Client: My target is a 2Fe-2S ferredoxin-type domain-containing protein from Hyphomicrobiales, possibly just one domain of it, and my binder is a nanobody.

Target sequence: MSSKAVVTPRAPDGASFEIYLAWSDCTLNVEANQTALQVLLEAGVAISPGCFTGGCGECATAYVEGDMIHKDSCLNAADRQRLFCPCVSRARTSIVIAE

Starting nanobody: QVQLVESGGGLVQAGDSLRLSCAASGRTDIAYKMAWFRQAPGKEREFVAAIDLKSGREYYADSVRGRFTISKDNAKNTVNLRMNSLKSEDTAIYYCAARPKRLTPRRSNSKKRQYWGQGTQVTVSS

This is the structural model for those sequences.
Amino acid sequence: MSSKAVVTPRAPDGASFEIYLAWSDCTLNVEANQTALQVLLEAGVAISPGCFTGGCGECATAYVEGDMIHKDSCLNAADRQRLFCPCVSRARTSIVIAE
Amino acid sequence: QVQLVESGGGLVQAGDSLRLSCAASGRTDIAYKMAWFRQAPGKEREFVAAIDLKSGREYYADSVRGRFTISKDNAKNTVNLRMNSLKSEDTAIYYCAARPKRLTPRRSNSKKRQYWGQGTQVTVSS
């Protein structure tokens, strides 16, 4: 993916996106060939990996901002407003996680 | 150096409330964000809540959202954690942490310097 220069708020599904860890003050990049789960675990965020298919909910992780593309089969509509499954789900914008 | 001292811990019943305070001293002008973490016996330390000292933006772990409130005292170098509807799983040592303004470029995965308090015990009996 090209580096950003001017605000372009939405990416197509499947593109890379960024995760901002607010407490850590750290920006992570999730490449098209990576999952958010891989990137978050490498950064030291405590997540249970679960089944890796988005069906079990073990990896459900809170986010505070972002246009999420939910690809899980385990979260209801209300939960999707504040949780995502990083093993399968991606984002159209950068997302913010409190950690 | 920033020094952090937590207070307000104790033994309470499930459903009770507690208020923790974190007093910061020393080179407090370098602190950018402050947070609460907790560690239960046999578990890793986990994030609870944070506040951006400039903007006042608050962040919460999902497990405490709606029950805990982090706030800063505008007149003092203190940050508070008001804990309502306490549950037995909230039992832990609670640590205050402070982070100075970032000195490295974004997209760093390396750890940043952090300052930690000594911790205060919160025990919630069922």

Where do they meet?

Consultant: The site centres on the target's A22, W23 and S24 loop, with neighbouring strands and a patch including V64, E65, R82 and A98. Numbering is sequential along each chain, with no antibody scheme. Every structure and binding outcome here is computed, and none is measured in a lab. Each variant is compared with the template, meaning the best design so far.

Client: The binder's R99, in CDR3, lies against target W23 and S24 and hydrogen-bonds to the W23 backbone. Which binds more strongly, R99V or the starting template?

Consultant: The template, by a wide predicted margin. The variant has no reliable docking. Valine probably lacks the reach to cover this loop, and its side chain cannot hydrogen-bond.

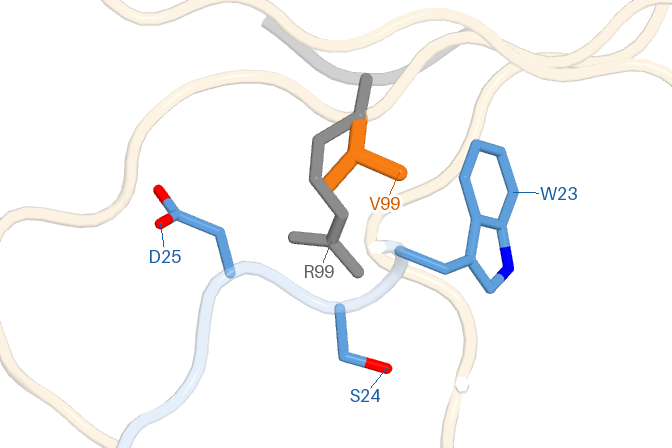
R99V beside target W23, S24 and D25, with the old side chain gray, the new one orange and target residues blue. Only one of the repeated predictions is pictured each time, with dashes for its possible hydrogen bonds; only those that persist from model to model count as bonds in the text.

Client: In CDR3, S108 has no lasting target contact and K112 only grazes target S24. Is S108Y/K112E likely to make the binder stickier?

Consultant: Yes, it is predicted to be stickier, and it becomes the template. Y108 rests against target A43, while E112 makes no stable contact. Binder K33 also reaches target D25, and binder R102 hydrogen-bonds to the S24 backbone. The added hydrophobic contact may help, but neither substitution is isolated.

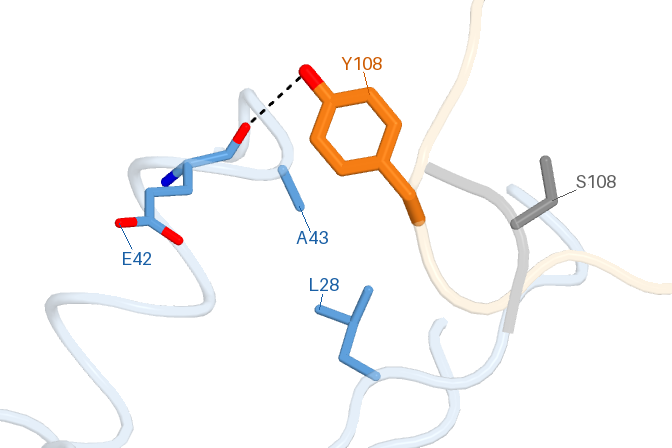
S108Y near target L28, E42 and A43.

Client: K33 in CDR1 hydrogen-bonds to target Y20 and the A22 backbone, and touches W23 and D25. Y59 in CDR2 covers target A22, V96 and A98. Is K33L/Y59S favourable for binding?

Consultant: No, it is predicted to be very unfavourable, with no dependable placement. Leucine cannot supply lysine's hydrogen bonds, and serine is too small to cover the nonpolar patch. Either loss could be responsible.

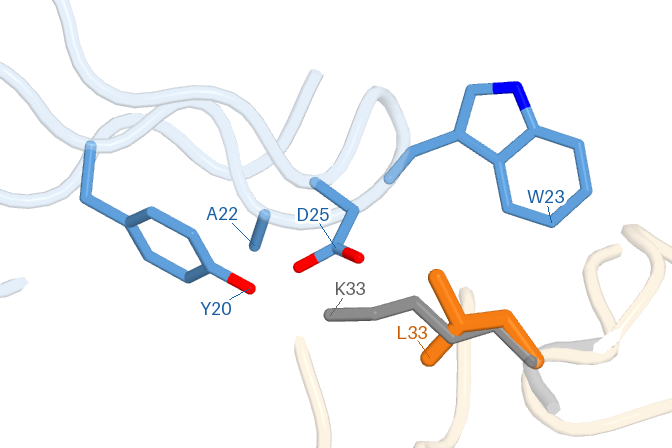
K33L, overlaid on the earlier design's pose, near target Y20, A22, W23 and D25.

Client: What's Y59M/Q114G likely to do to binding? Y59 sits on that same patch, and Q114 in CDR3 just brushes target W23.

Consultant: Likely diminish it sharply, as the prediction settles on no clear arrangement. Flexible methionine may replace a flat ring poorly, and glycine may loosen CDR3, but their effects cannot be separated.

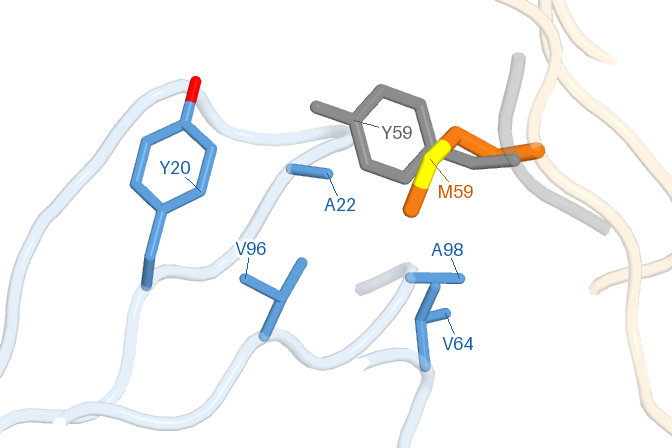
Y59M near target Y20, A22, V64, V96 and A98.

Client: Does Y59P/R99N reduce binding? In this template Y59 covers target A22, V96 and A98, and R99 lies along W23 and S24.

Consultant: Yes, predicted binding falls steeply, and the docking is uncertain. Both side chains shrink, and proline could also distort the binder's strand.

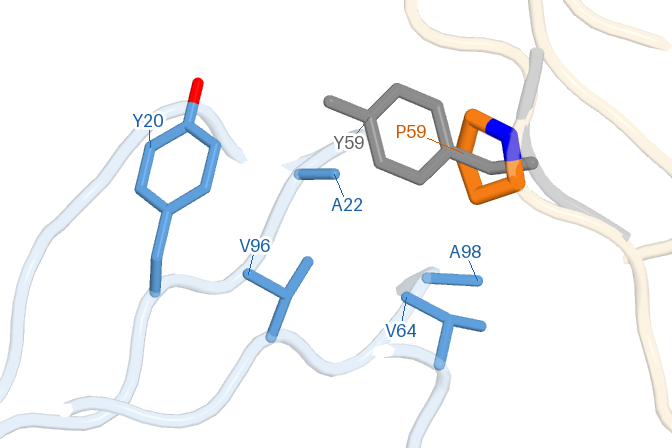
Y59P, overlaid on the earlier design's pose, near target Y20, A22, V64, V96 and A98.

Client: Take Y59L alone, replacing the ring over target A22, V96 and A98. How does it rank against the template?

Consultant: The template is predicted to bind far more strongly, and the variant finds no convincing position. Hydrophobicity alone seems insufficient here, and tyrosine's flat shape or hydroxyl probably matters.

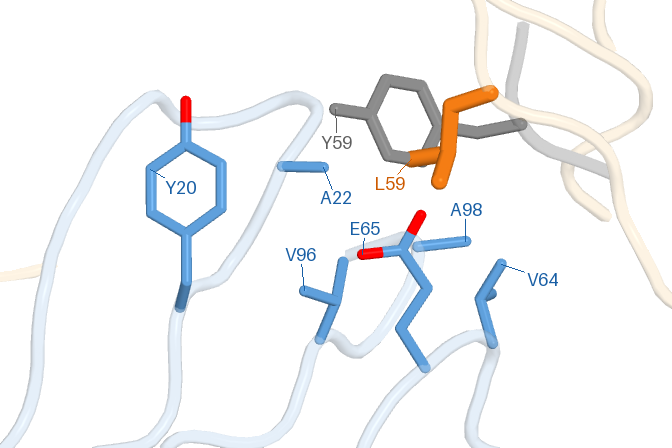
Y59L near target Y20, A22, V64, E65, V96 and A98.

Client: R99 touches target W23 and S24, and Y108 touches A43. Would R99S/Y108K make the binder stickier?

Consultant: No, it is expected to be much less sticky, with no trustworthy docking. Shortening R99 is a plausible cause, given R99V, though a charge beside nonpolar A43 might contribute.

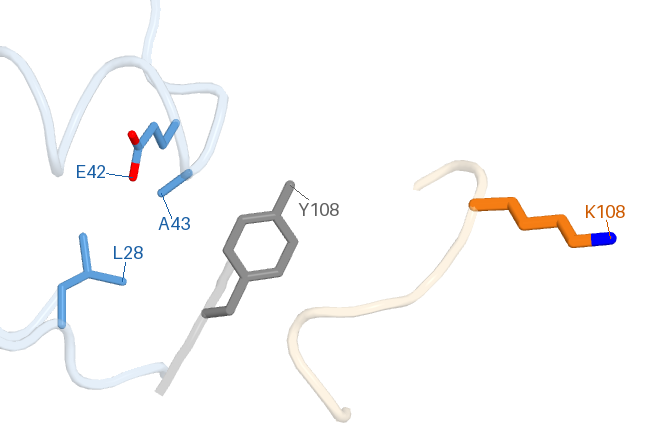
Y108K, overlaid on the earlier design's pose, near target L28, E42 and A43.

Client: In CDR2, A50 makes faint contact with target W23, and E58 has no persistent partner. Is A50L/E58P a favourable change?

Consultant: Yes, the prediction is favourable, and this is the new template. L50 meets target A22 and W23, while P58 has no regular contact. In CDR3, R99 hydrogen-bonds to the target's S24 backbone, P105 makes a backbone hydrogen bond with T27, and R106 forms a salt bridge with E18, though K33 loses its contact with D25. Leucine may fill space and proline may stiffen CDR2, but the credit cannot be divided.

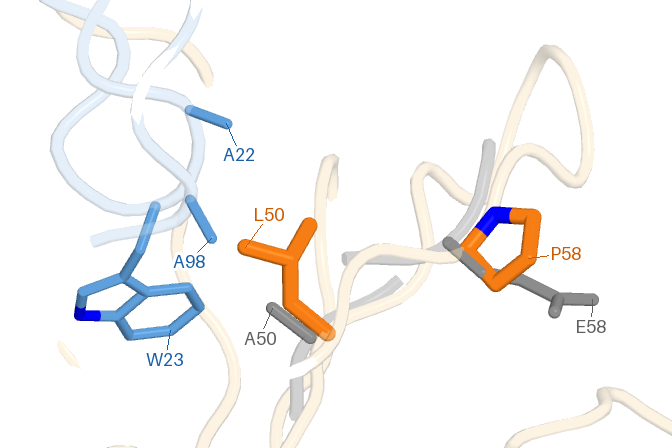
A50L/E58P, with target A22, W23 and A98.

Client: With L50 against target A22 and W23, and P105 bonded to the T27 backbone, what's L50A/P105S likely to do?

Consultant: Likely nothing, by the prediction, so the template stays. A50 still touches W23, and binder F47 now does too. S105 loses T27, and binder Y108 leaves A43. Those contacts seem dispensable here, which cautions against crediting leucine alone for the previous gain.

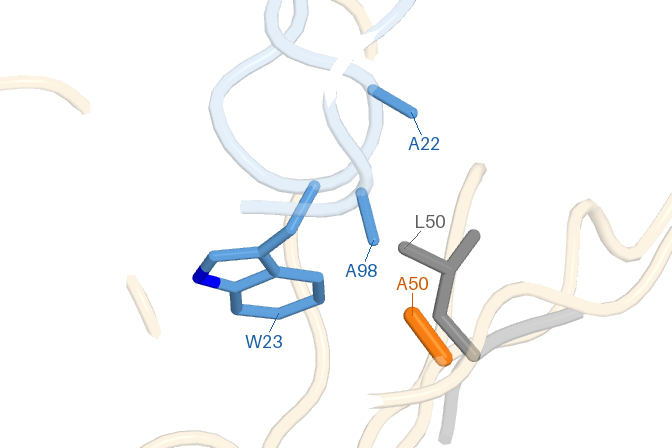
L50A near target A22, W23 and A98.

Client: Q114 now rests against target W23. Does Q114V reduce binding?

Consultant: No, it increases predicted binding, and the template takes it on. V114 touches the same tryptophan, so the contacts alone don't explain the gain. A compact nonpolar side chain may suit the indole ring better than a flexible amide.

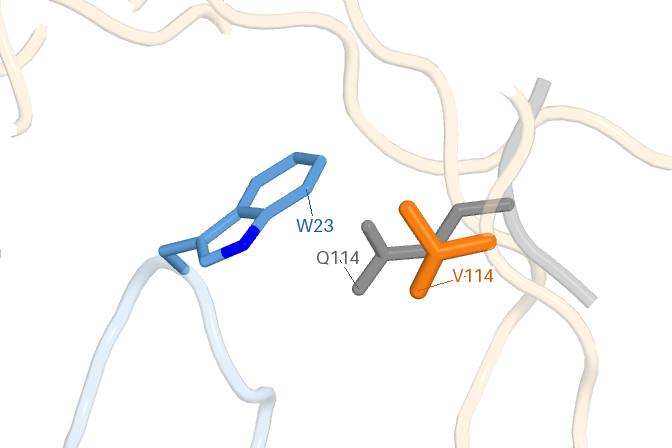
Q114V beside target W23.

Client: Y59 currently covers target A22, V64 and A98. Which binds more strongly, Y59W or the template?

Consultant: The template is predicted to be stronger. W59 keeps those partners, and the drop is milder than with leucine in an earlier template. I infer that the patch prefers an aromatic ring, with tyrosine the closer fit.

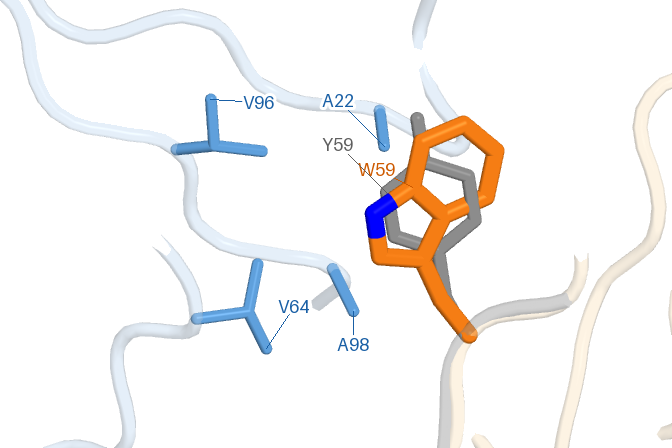
Y59W near target A22, V64, V96 and A98.

Client: K101 in CDR3 only skims target D25. Is K101N likely to make the binder stickier?

Consultant: No, the model suggests it is less sticky. N101 has no consistent contact, binder Y32 loses D25, and R102 loses a backbone hydrogen bond to it. R99's hydrogen bond moves from S24 to W23. Lysine may help position this loop near the acidic D25.

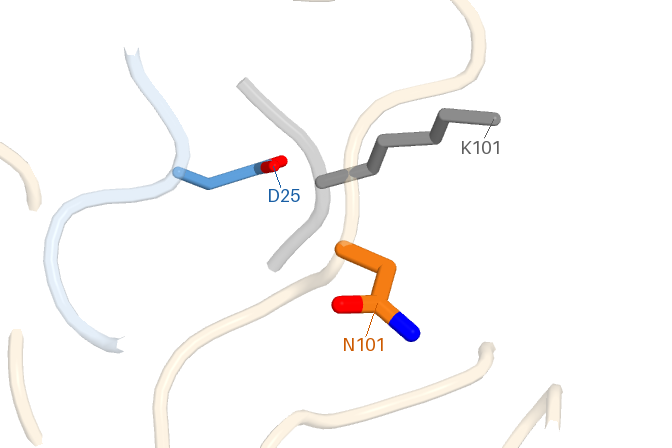
K101N near target D25.

Client: Y32 in CDR1 leans against target D25. Is Y32F favourable?

Consultant: It is predicted to be neutral and is not carried forward. F32 keeps that contact, so the hydroxyl appears unnecessary. Binder R65 loses touch with target R82 at no evident cost.

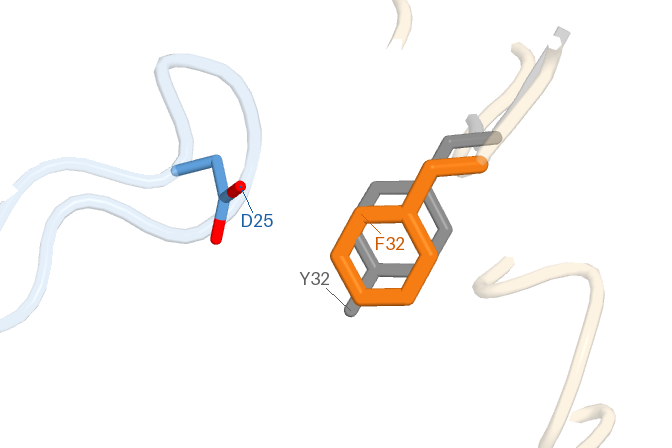
Y32F beside target D25.

Client: What's A35L/K101R likely to do? A35 in CDR1 touches target W23, and K101 is at the fringe of D25.

Consultant: Likely diminish binding greatly. L35 still touches W23, and R101 has no settled contact, but the modelled binder shifts. Its F37 loses W23, F47 loses E99, and Y59 loses A98 while reaching E65. Leucine may crowd the space that holds W23, although K101R could share the blame.

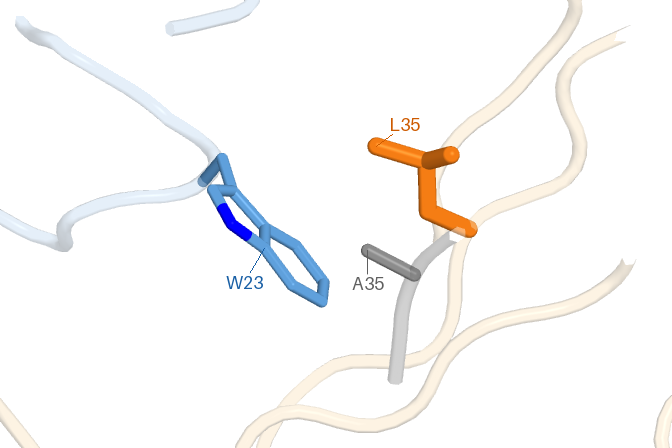
A35L beside target W23.

Client: R99 now lies along target W23 and S24 and hydrogen-bonds to the S24 backbone. Does R99N alone reduce binding?

Consultant: Yes, the predicted reduction is large. N99 touches W23 and hydrogen-bonds to its backbone, but loses S24. Binder R102 also loses C26 and a backbone bond to D25. A hydrogen bond seems insufficient without arginine's length or charge.

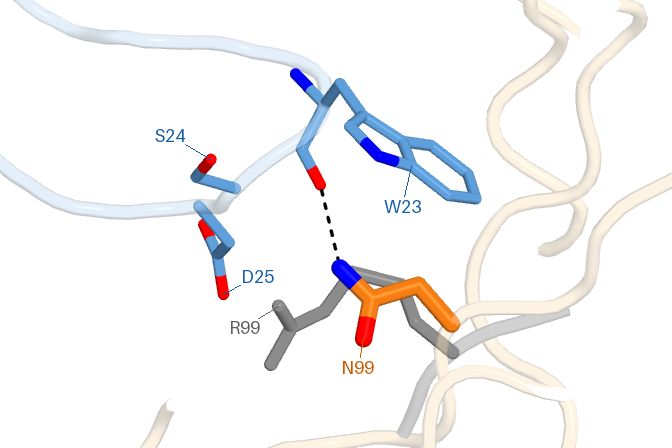
R99N near target W23, S24 and D25.

Client: Y32 contacts target D25, and Y108 contacts A43. How does Y32R/Y108H rank against the template?

Consultant: They look equivalent in the prediction, so the template stands. H108 keeps A43, while R32 forms no lasting contact, even with acidic D25 nearby. Both positions appear tolerant.

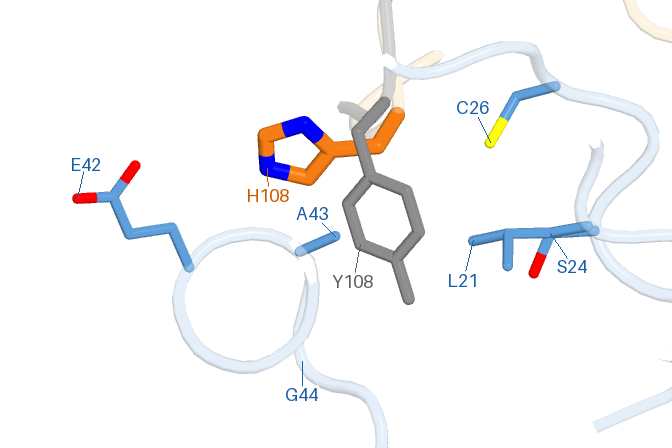
Y108H near target L21, S24, C26, E42, A43 and G44.

Client: In CDR3, A97 touches target W23, while R106 pairs with E18 and lies against T27. Is A97W/R106Q likely to be stickier?

Consultant: No, it is predicted to be far less sticky, and its position on the target is unresolved. A bulky tryptophan could take the room W23 needs, and glutamine cannot form the salt bridge. Either might explain it.

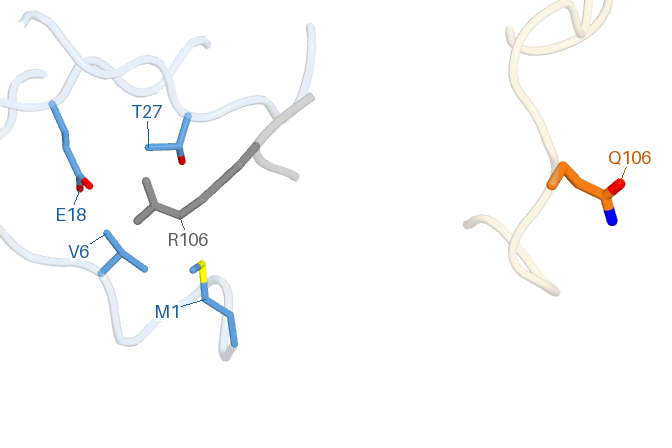
R106Q, overlaid on the earlier design's pose, near target M1, V6, E18 and T27.

Client: R102 in CDR3 hydrogen-bonds to the target's S24 and D25 backbone and touches D25 and C26, while Y108 touches A43. Is R102N/Y108L favourable?

Consultant: It is computed to be neutral, leaving the template unchanged. N102 keeps the hydrogen bonds but loses C26, L108 keeps A43, and binder V114 loses W23. Hydrogen bonding probably matters more than charge at 102, and 108 seems not to need a ring.

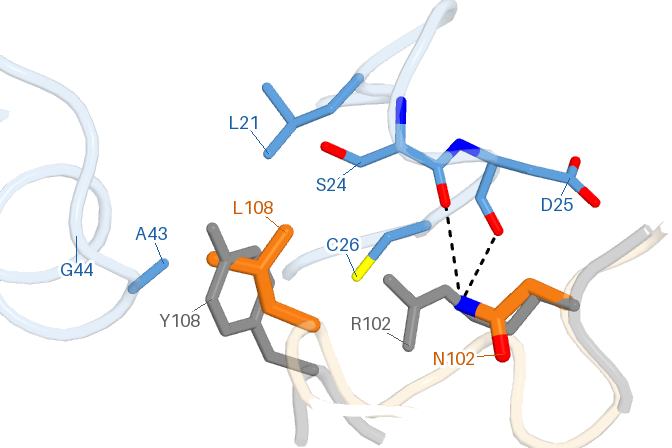
R102N/Y108L, with target L21, S24, D25, C26, A43 and G44.

Client: K33 hydrogen-bonds to target Y20 and the A22 backbone, lies against W23 and D25, and now forms a salt bridge with D25. What's K33H likely to do?

Consultant: Likely diminish binding severely. In the model, H33 touches W23 and hydrogen-bonds to D25, but the salt bridge and the bonds to Y20 and A22 disappear. The binder shifts, bringing its D52 near the like-charged D25 and taking F37 off W23. Shorter, mostly neutral histidine probably cannot serve all of lysine's partners.

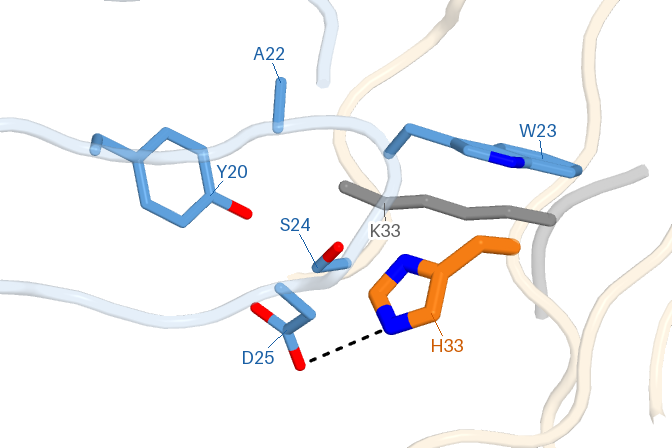
K33H near target Y20, A22, W23, S24 and D25.

Client: Which design comes out best overall?

Consultant: The one carrying A50L/E58P/S108Y/K112E/Q114V. It is predicted to bind far better than the start, though its modelled interface is only moderately confident.

Final nanobody: QVQLVESGGGLVQAGDSLRLSCAASGRTDIAYKMAWFRQAPGKEREFVALIDLKSGRPYYADSVRGRFTISKDNAKNTVNLRMNSLKSEDTAIYYCAARPKRLTPRRYNSKERVYWGQGTQVTVSS

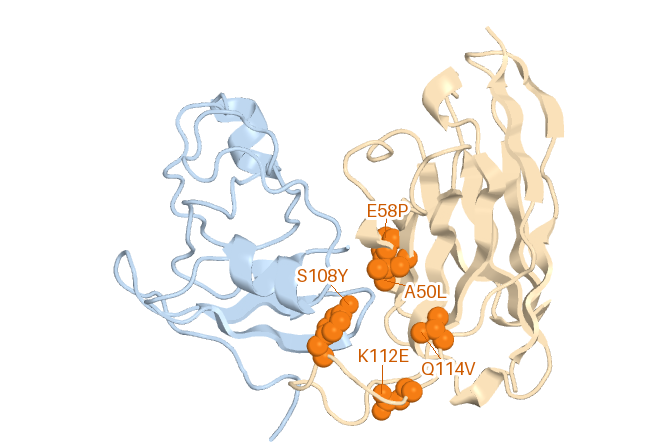
The whole final complex, with the target pale blue, the binder pale orange and side chains that differ from the start as orange spheres.

Client: So what does this target want from a binder?

Consultant: The predictions favour a snug, largely nonpolar pocket for target W23, lined by binder A35, F37, L50, A97 and V114. Valine beats glutamine at 114, while bulk at 35 or 97 looks risky, though both were enlarged only alongside other substitutions.

The clearest predicted needs are lysine at 33 for target Y20, A22 and D25, tyrosine at 59 over A22, V64 and A98, and arginine at 99 along W23 and S24. Avoid shortening 33 or 99, or replacing the ring at 59.

The predictions also favour keeping K101, a hydrogen-bonding residue at 102 and, less certainly, R106 opposite target E18. The salt bridges from binder R57 to target E65 and binder D62 to target R82 are untested. Positions 32, 105 and 108 appear to leave the most freedom.